The target is an AsnC family transcriptional regulator from bacteria.

Target sequence: MTNAIVLLHVLPDAINVVAQKLVEIRGISEVHSVGGRFDLVAIIRARDNDDLATIVTEKMLKILGITSSETLISYRVISSYDMESTFSLGAEGA

Starting nanobody sequence, numbered sequentially along the chain: EVQLVESGGGLVQPGGSLRLSCTASGMIGSIYDMGWYRQAPGNQRELAATIYSNGRTEYADSVKGRFTISRDKNTVYLQMNSLKPEDTAVYYCHLVLRLRRGTHRVYWGQGTQVTVSS

Predicted starting complex, target first:
């Protein structure tokens, strides 16, 4: 599995329409409308690097309104699953 | 600055042929995909054909066997044979330019009208 974050520039009048079309693409788990240098951020969970390339270049970049993209491939995903070990159920619930 | 110059559209009778061309200029570096999308009045813009940087082609089912996309350097061609009234649309040149690993920019032509009617 290859995880990636895609930073997108989108025409101002198309941001909401593009975001809706993006979430319909297989492999895109969520889309954020953001402030700052970019307009949208898409979170991708791809099968492998070839699948990631297909999602970006053959699906995502064909949506009318997207003017550029920058893809950040994740080396590692760190989540809050460690919250159980932090709270230690024996120390708290006992 | 990247520019796309389209030509070859026009009026043709059913069964006829047209050849569209799109020349890209202002590109530094050489990795890009080029293609043609079309939009009939009241419809969404849809892929007609794409040629990828590695030479692989992709066609919409509605045009397979009738349209052929090809590329010579910075120019992409769409040979359209056996044209039908349903092919009437504005045809847009589409370019995806790869700048650095992970960075892409998208460019569209202004469109050229293709009309298939008697």
């Amino acid at each position: 599995m290859t995880n990636a974050i895609v930073l997108l520039h989108v025409l101002p009048d198309a941001i909401n329409v593009v975001a809706q079309k993006l979430v319909e693409i297989r492999g895109i788990s969520e889309v954020h409308s953001v402030g700052g240098r970019f307009d949208l951020v898409a979170i991708i969970r791809a099968r492998d690097n070839d699948d990631l390339a297909t999602i970006v270049t053959e699906k995502m970049l064909k949506i009318l309104g997207i003017t550029s993209s920058e893809t950040l491939i994740s080396y590692r995903v760190i989540s809050s699953y460690d919250m159980e070990s932090t709270f230690s159920l024996g120390a708290e619930g006992a | 600055e990247v520019q796309l110059v389209e030509s070859g559209g026009g009026l043709v009778q059913p069964g006829g042929s047209l050849r569209l061309s799109c020349t890209a200029s202002g590109m530094i570096g050489s990795i890009y995909d080029m293609g043609w999308y079309r939009q009939a009045p009241g419809n969404q813009r849809e892929l007609a054909a794409t040629i990828y940087s590695n030479g692989r082609t992709e066609y919409a089912d509605s045009v397979k066997g009738r349209f052929t996309i090809s590329r010579d350097k910075n120019t992409v061609y769409l040979q359209m044979n056996s044209l039908k009234p349903e092919d009437t649309a504005v045809y847009y040149c589409h370019l995806v330019l790869r700048l650095r690993r992970g960075t892409h920019r998208v460019y569209w032509g202004q469109g050229t009208q293709v009309t298939v009617s008697s």

All structures and binding outcomes here are computer predictions, not laboratory measurements.

## Step 1: V96R

Problem: The starting nanobody is the first template, the best design so far against which replacements are judged. Its CDR3 residue Val96 grazes target Leu61. Is the V96R variant predicted to be the better binder?

Solution: No, it is predicted worse, and Val96 stays. No reliable binding pose emerges, but a long, charged side chain probably sits poorly beside leucine.

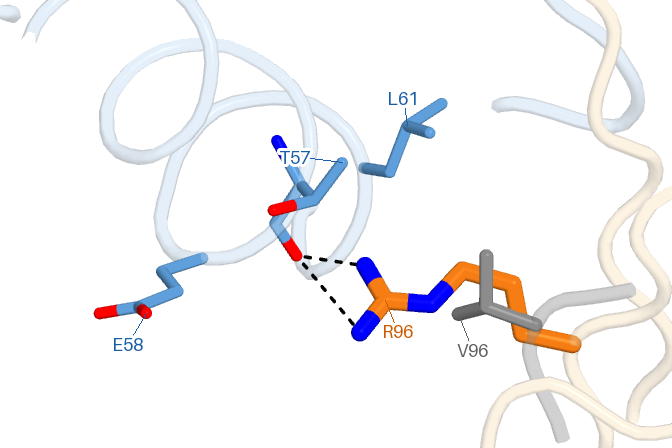
V96R is shown with the old side chain gray, the new one orange, and target Thr57, Glu58 and Leu61 blue. In every panel, a dashed line is a polar contact in that particular model; the text goes by what most predictions agree on, which may be fewer bonds.

## Step 2: Y52F

Problem: Tyr52 in CDR2 rests against target Glu58 and hydrogen-bonds to target Lys62. Does Y52F improve recognition of the target?

Solution: No, predicted recognition worsens, so the template stands. Phe52 still meets target Glu58 but lacks the hydroxyl for the hydrogen bond, which likely explains the loss.

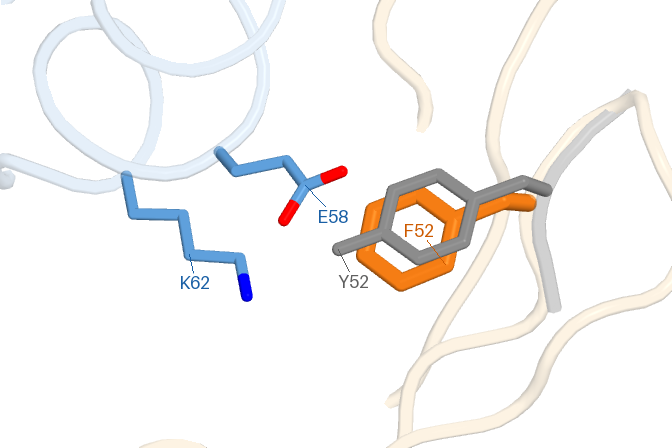
Y52F is shown with target Glu58 and Lys62.

## Step 3: V106W

Problem: Val106 in CDR3 lies against target Leu61 and Thr67, sharing a backbone hydrogen bond with the latter. Does V106W tend to improve or spoil binding?

Solution: It is predicted to spoil it badly and is dropped. The variant has no dependable pose, perhaps because tryptophan is too bulky where the two backbones meet.

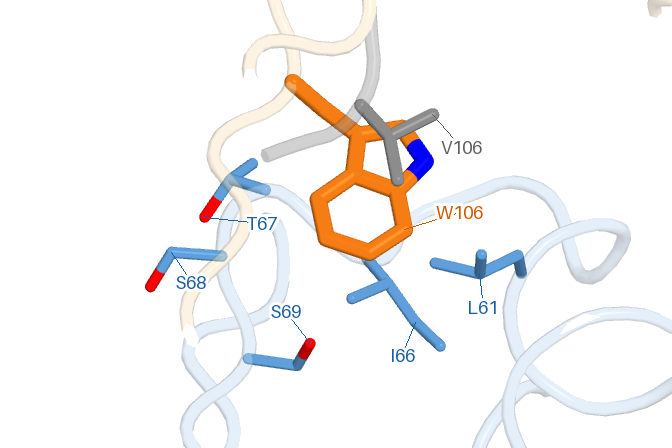
V106W appears beside target Leu61, Ile66 and Thr67.

## Step 4: Y52I, R105F, V106I

Problem: Binder Tyr52 contacts target Glu58 and Lys62. In CDR3, Arg105 skims target Thr67 and Ser68, and Val106 meets target Leu61 and Thr67. With Y52I, R105F and V106I, is binding tightened or loosened?

Solution: Loosened, by the look of the prediction, and none is kept. Losing the tyrosine may contribute, but the pose is uncertain and the three effects cannot be separated.

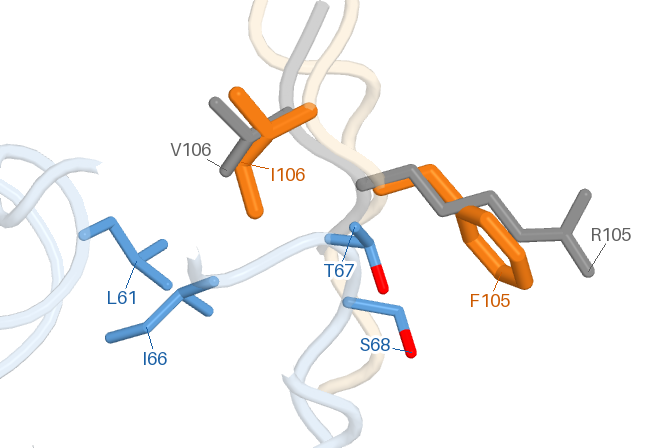
V106I and R105F are shown with target Leu61, Ile66, Thr67 and Ser68.

## Step 5: Y52L

Problem: Binder Tyr52 reaches Glu58 and Lys62 on the target's helix. Could you say whether Y52L is favourable for binding?

Solution: It is predicted to be unfavourable, so tyrosine remains. Leu52 makes no lasting target contact, presumably because it lacks both the ring's reach and the polar tip.

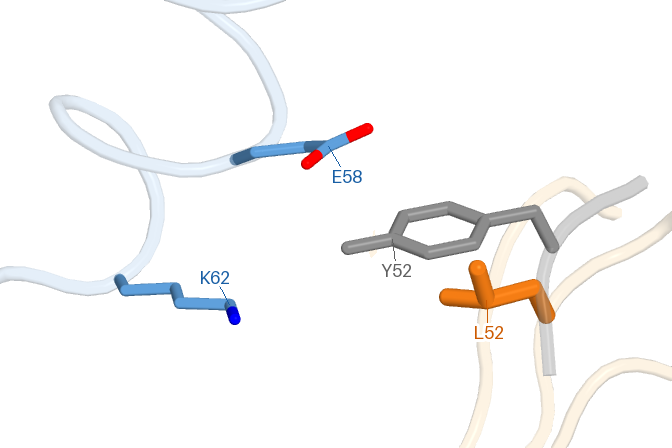
Y52L appears with target Glu58 and Lys62.

## Step 6: H104I

Problem: His104 in CDR3 nestles against target Thr57 and Leu61, and its backbone bonds to that of target Ser69. Does H104I undermine what the template already does well?

Solution: Yes, it severely undermines predicted binding and is discarded. No trustworthy pose results. Branched, nonpolar isoleucine may be a poor substitute for a flat, polar ring between the target's helix and strand.

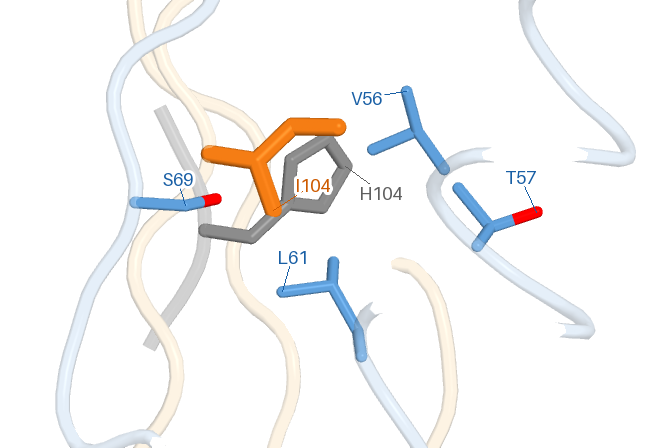
H104I is shown with target Val56, Thr57, Leu61 and Ser69.

## Step 7: H104S, R105T, V106N

Problem: Binder His104 and Val106 cover target Leu61 and pair with the target's strand, which binder Arg105 brushes. Is the variant with H104S, R105T and V106N predicted to bind better?

Solution: No, it is predicted far worse, and the template holds. There is no reliable pose to inspect, though small polar side chains would plausibly cover the hydrophobic leucine poorly.

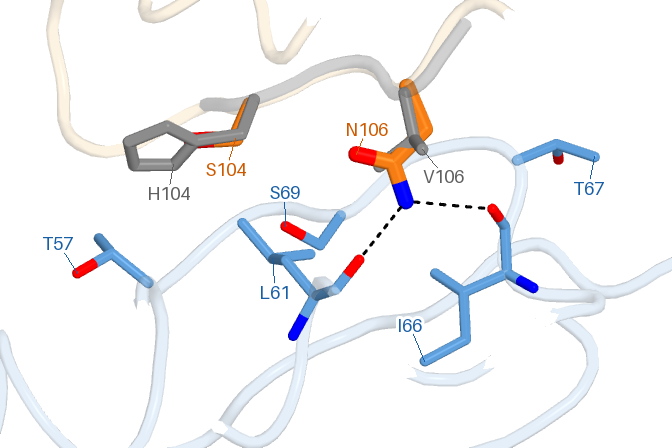
V106N and H104S appear with target Thr57, Leu61, Thr67 and Ser69.

## Step 8: D33S, G102H, H104R

Problem: Asp33 in CDR1 grazes target Thr57. In CDR3, Gly102 and His104 form backbone bonds with target Thr71 and Ser69, and the histidine also touches target Thr57 and Leu61. Do D33S, G102H and H104R improve recognition?

Solution: No, modelled recognition worsens, and all are dropped. Both backbone bonds survive, and His102 leans on target Thr71 and Ile73. Arg104 still meets target Leu61, but neither it nor Ser33 holds target Thr57, one possible cause of the decline.

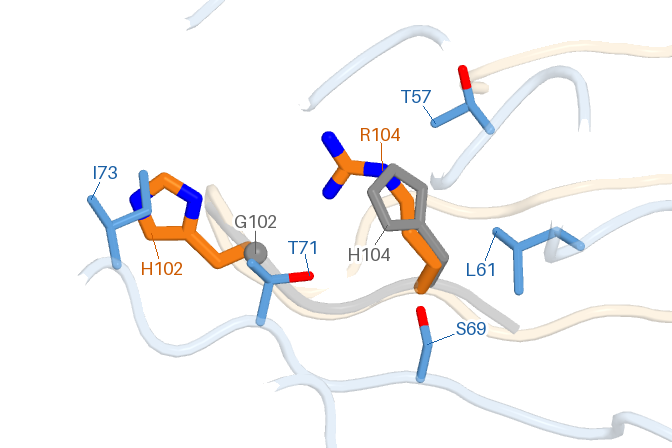
H104R and G102H are shown with target Thr57, Leu61, Ser69, Thr71 and Ile73.

## Step 9: R56S, H104L, V106N

Problem: Arg56 in CDR2 forms a salt bridge with target Glu58, while binder His104 and Val106 hold the target's Leu61 and strand. Do R56S, H104L and V106N tend to improve or spoil binding?

Solution: They are predicted to spoil it greatly and are not kept. No convincing pose remains. Removing a charge pair while altering two packing residues may weaken both regions at once.

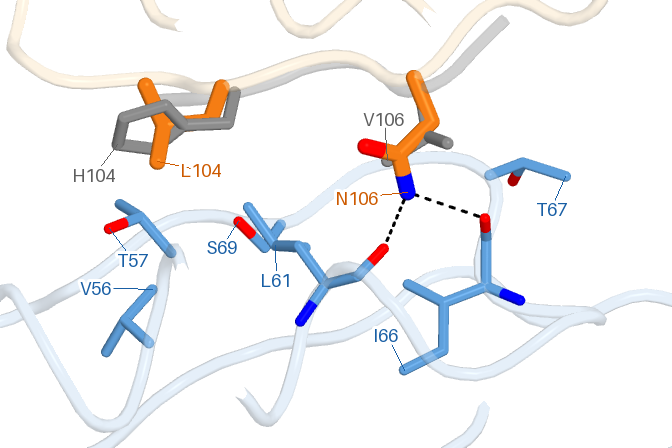
V106N and H104L appear with target Thr57, Leu61, Thr67 and Ser69.

## Step 10: R105Y

Problem: Binder Arg105 only brushes target Thr67 and Ser68. With R105Y, is binding tightened or loosened?

Solution: Seemingly neither, in the prediction, so arginine stays. Tyr105 settles against target Ser68, but a ring probably gains little from so small and polar a partner.

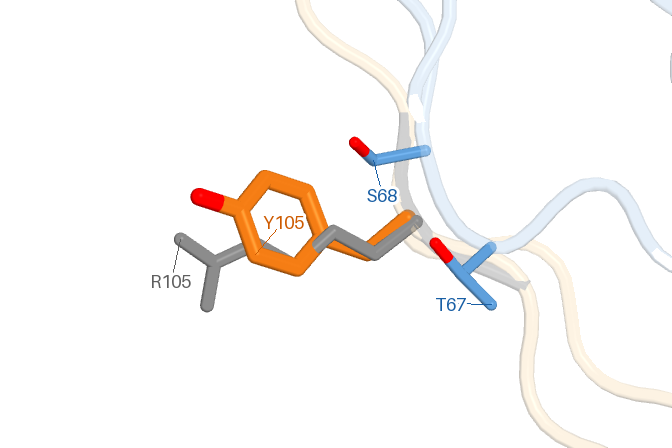
R105Y is shown with target Thr67 and Ser68.

## Step 11: T103E

Problem: Thr103 in CDR3 lightly touches target Ser69 and Glu70. Could you say whether T103E is a favourable change?

Solution: It is predicted to be neutral and is not adopted. Glu103 makes the same faint contacts, suggesting that its charge stays clear of the target's glutamate.

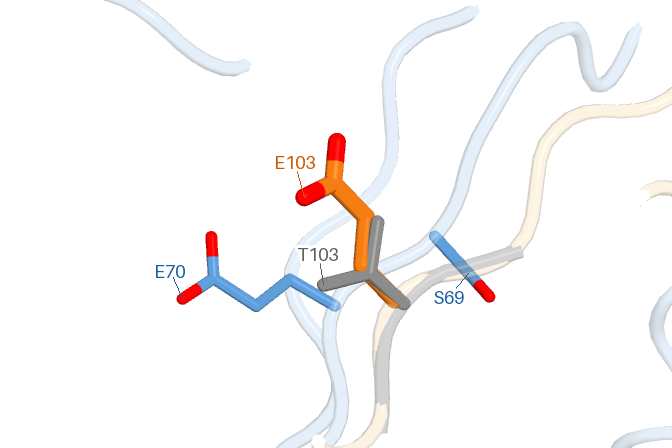
T103E appears beside target Ser69 and Glu70.

## Step 12: V106A

Problem: Binder Val106 sits against target Leu61 and Thr67. Does V106A undermine what the template does well?

Solution: No, predicted binding keeps pace, though valine is retained. Ala106 loses the packing against target Thr67 but keeps that backbone bond and the Leu61 contact. Binder Asp33 gains a salt bridge to target Lys62, and binder His94 bonds to the backbone of target Leu61, perhaps compensating.

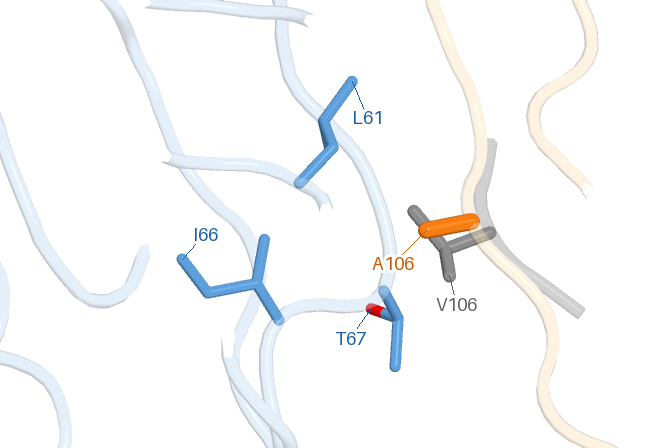
V106A is shown with target Leu61, Ile66 and Thr67.

## Step 13: Y32H

Problem: Tyr32 in CDR1 has no consistent contact with the target. Is the Y32H variant predicted to be the better binder?

Solution: Yes, it is predicted better and becomes the template. His32 rests against target Thr57, and neighbouring binder Asp33 gains a salt bridge with target Lys62. The smaller ring may let CDR1 settle closer to the helix.

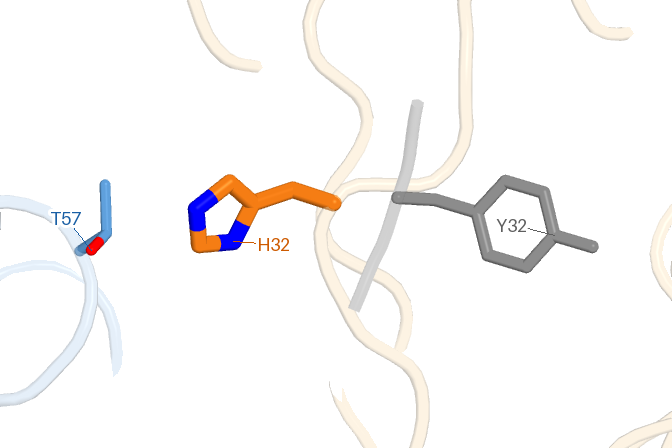
Y32H appears beside target Thr57.

## Step 14: R100A, R105Q, V106P

Problem: In the template's CDR3, Arg100 skims target Glu70, Arg105 now rests on target Ser68, and Val106 pairs with the backbone of target Thr67. Do R100A, R105Q and V106P improve recognition?

Solution: No, predicted recognition worsens, and none carries forward. Ala100 loses touch, Gln105 keeps its contact, and binder Trp108 reaches target Lys62. Pro106 presses against target Leu61, Ile66 and Thr67, but the backbone bond disappears. Proline has no amide hydrogen to donate, making it a plausible, unproven cause.

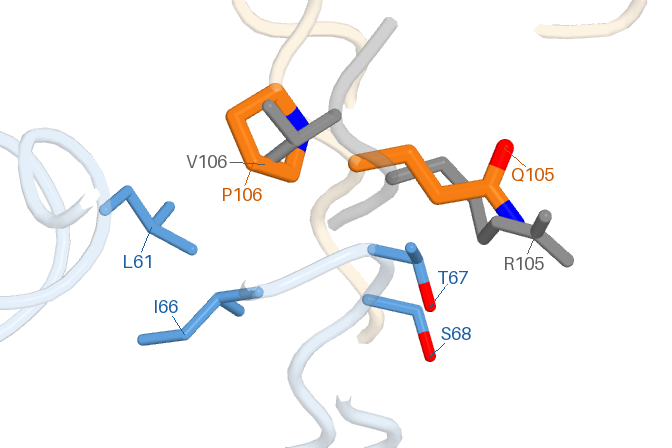
V106P and R105Q are shown with target Leu61, Ile66, Thr67 and Ser68.

## Step 15: D33L, R56Y, R100I

Problem: Binder Asp33 and Arg56 form salt bridges with target Lys62 and Glu58 respectively, and binder Arg100 grazes target Glu70. Do D33L, R56Y and R100I tend to improve or spoil binding?

Solution: They spoil predicted binding severely and are discarded. Leu33 merely brushes target Thr57, while Tyr56 and Ile100 find no stable partner. Binder Tyr52 and Glu58 regain bonds to target Lys62, apparently too little to offset the lost salt bridges.

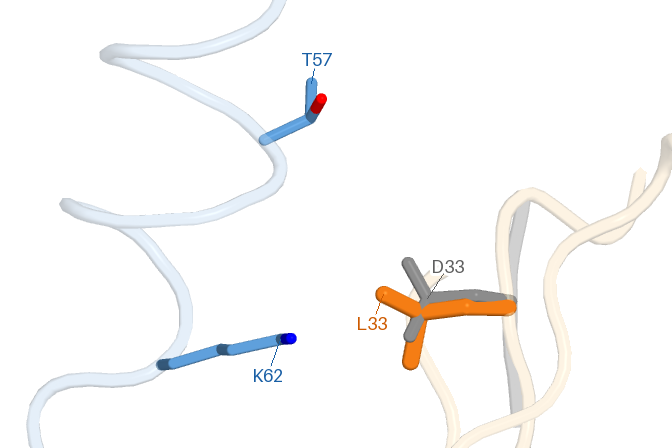
D33L appears with target Thr57 and Lys62.

## Step 16: V106N

Problem: Binder Val106 offers a small hydrophobic surface to target Leu61 and Thr67. With V106N alone, is binding tightened or loosened?

Solution: Loosened, as modelled, so valine stays. Asn106 keeps the old contacts and adds hydrogen bonds to the backbone of target Leu61 and Ile66, so contacts alone do not explain the result. Stripping water from the amide may cost more than those bonds repay.

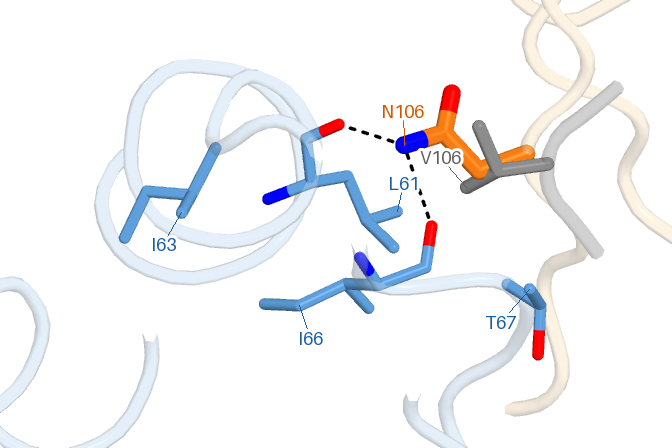
V106N is shown with target Leu61, Ile63, Ile66 and Thr67.

## Step 17: V96L

Problem: Binder Val96 only just reaches target Leu61 and Lys62. Could you say whether V96L is favourable for binding?

Solution: Yes, it is predicted favourable and joins Y32H in the template. Leu96 fits against target Thr57 and Leu61. Its extra length probably fills a gap without the charge that arginine brings.

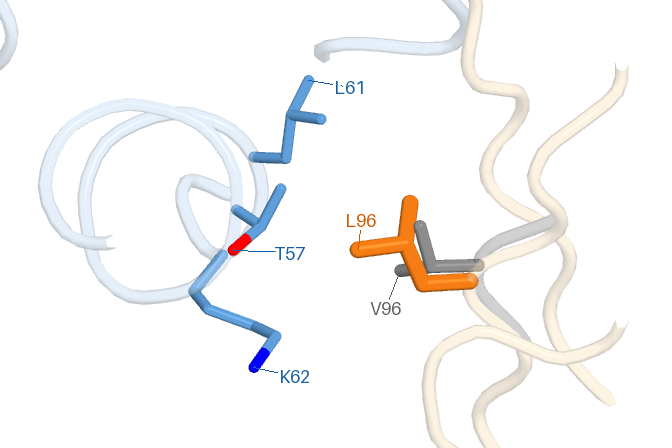
V96L appears with target Thr57, Leu61 and Lys62.

## Step 18: R105S

Problem: Binder Arg105 lies against target Ser68. Does R105S undermine what the template does well?

Solution: No, it keeps pace in the prediction, and the template is unchanged. Ser105 only skims target Thr67 and Ser68. Together with the tyrosine result, this suggests that the side chain here matters little.

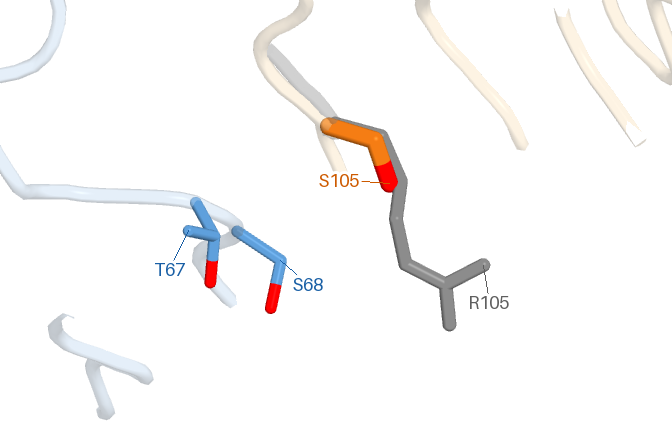
R105S is shown with target Thr67 and Ser68.

## Step 19: I28T, E58Q, R101P

Problem: Ile28 in CDR1 and Arg101 in CDR3 make no lasting target contact, while Glu58 in CDR2 sits near the target's own Glu58. Is the variant with I28T, E58Q and R101P predicted to bind better?

Solution: Yes, it is predicted better, and all three are kept. None of the new residues holds a target contact. Gln58 may relieve repulsion between negative charges, and Pro101 may stiffen the loop, but no replacement here is tested alone.

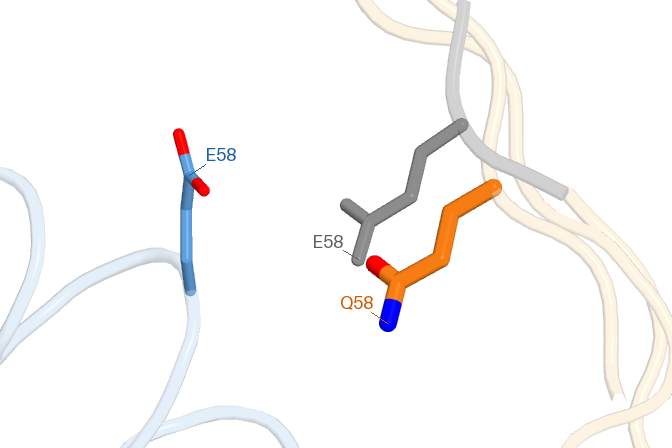
Binder E58Q is shown with target Glu58.

## What the target wants

The best design carries I28T, Y32H, E58Q, V96L and R101P. It is predicted to bind far better than the start, with a confidently modelled interface.

Final sequence: EVQLVESGGGLVQPGGSLRLSCTASGMTGSIHDMGWYRQAPGNQRELAATIYSNGRTQYADSVKGRFTISRDKNTVYLQMNSLKPEDTAVYYCHLLLRLRPGTHRVYWGQGTQVTVSS

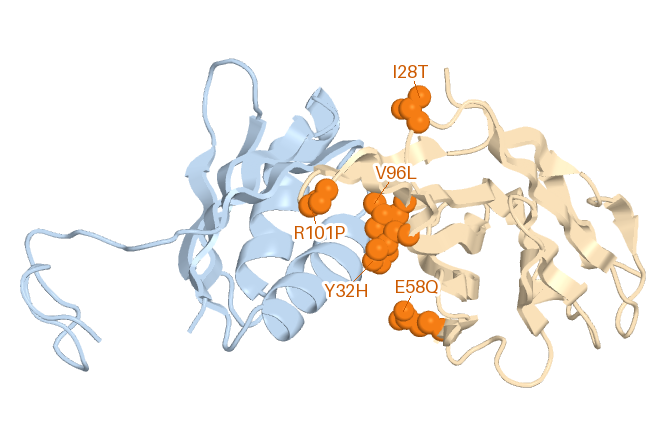
The final complex shows the target in pale blue and the binder in pale orange, with changed side chains as orange spheres.

The predictions favour a CDR3 that pairs with the target's strand, through backbone bonds from binder Gly102, His104 and Val106 to target Thr71, Ser69 and Thr67. Around target Thr57 and Leu61, they favour histidine at binder positions 32 and 104, leucine at 96, and a small nonpolar residue, valine or alanine, at 106.

They also favour complementary charges along the helix, with binder Asp33 facing target Lys62, binder Arg56 and Tyr52 facing target Glu58, and possibly a neutral residue at binder position 58. Framework Arg45 and Trp108 cover target Leu64 but are never varied. Binder positions 103 and 105 tolerate the single replacements tried.

In the binder, the predictions argue against arginine at 96, bulky or polar residues and probably proline at 106, replacing Tyr52 or His104, and combinations that remove the salt bridges to the helix.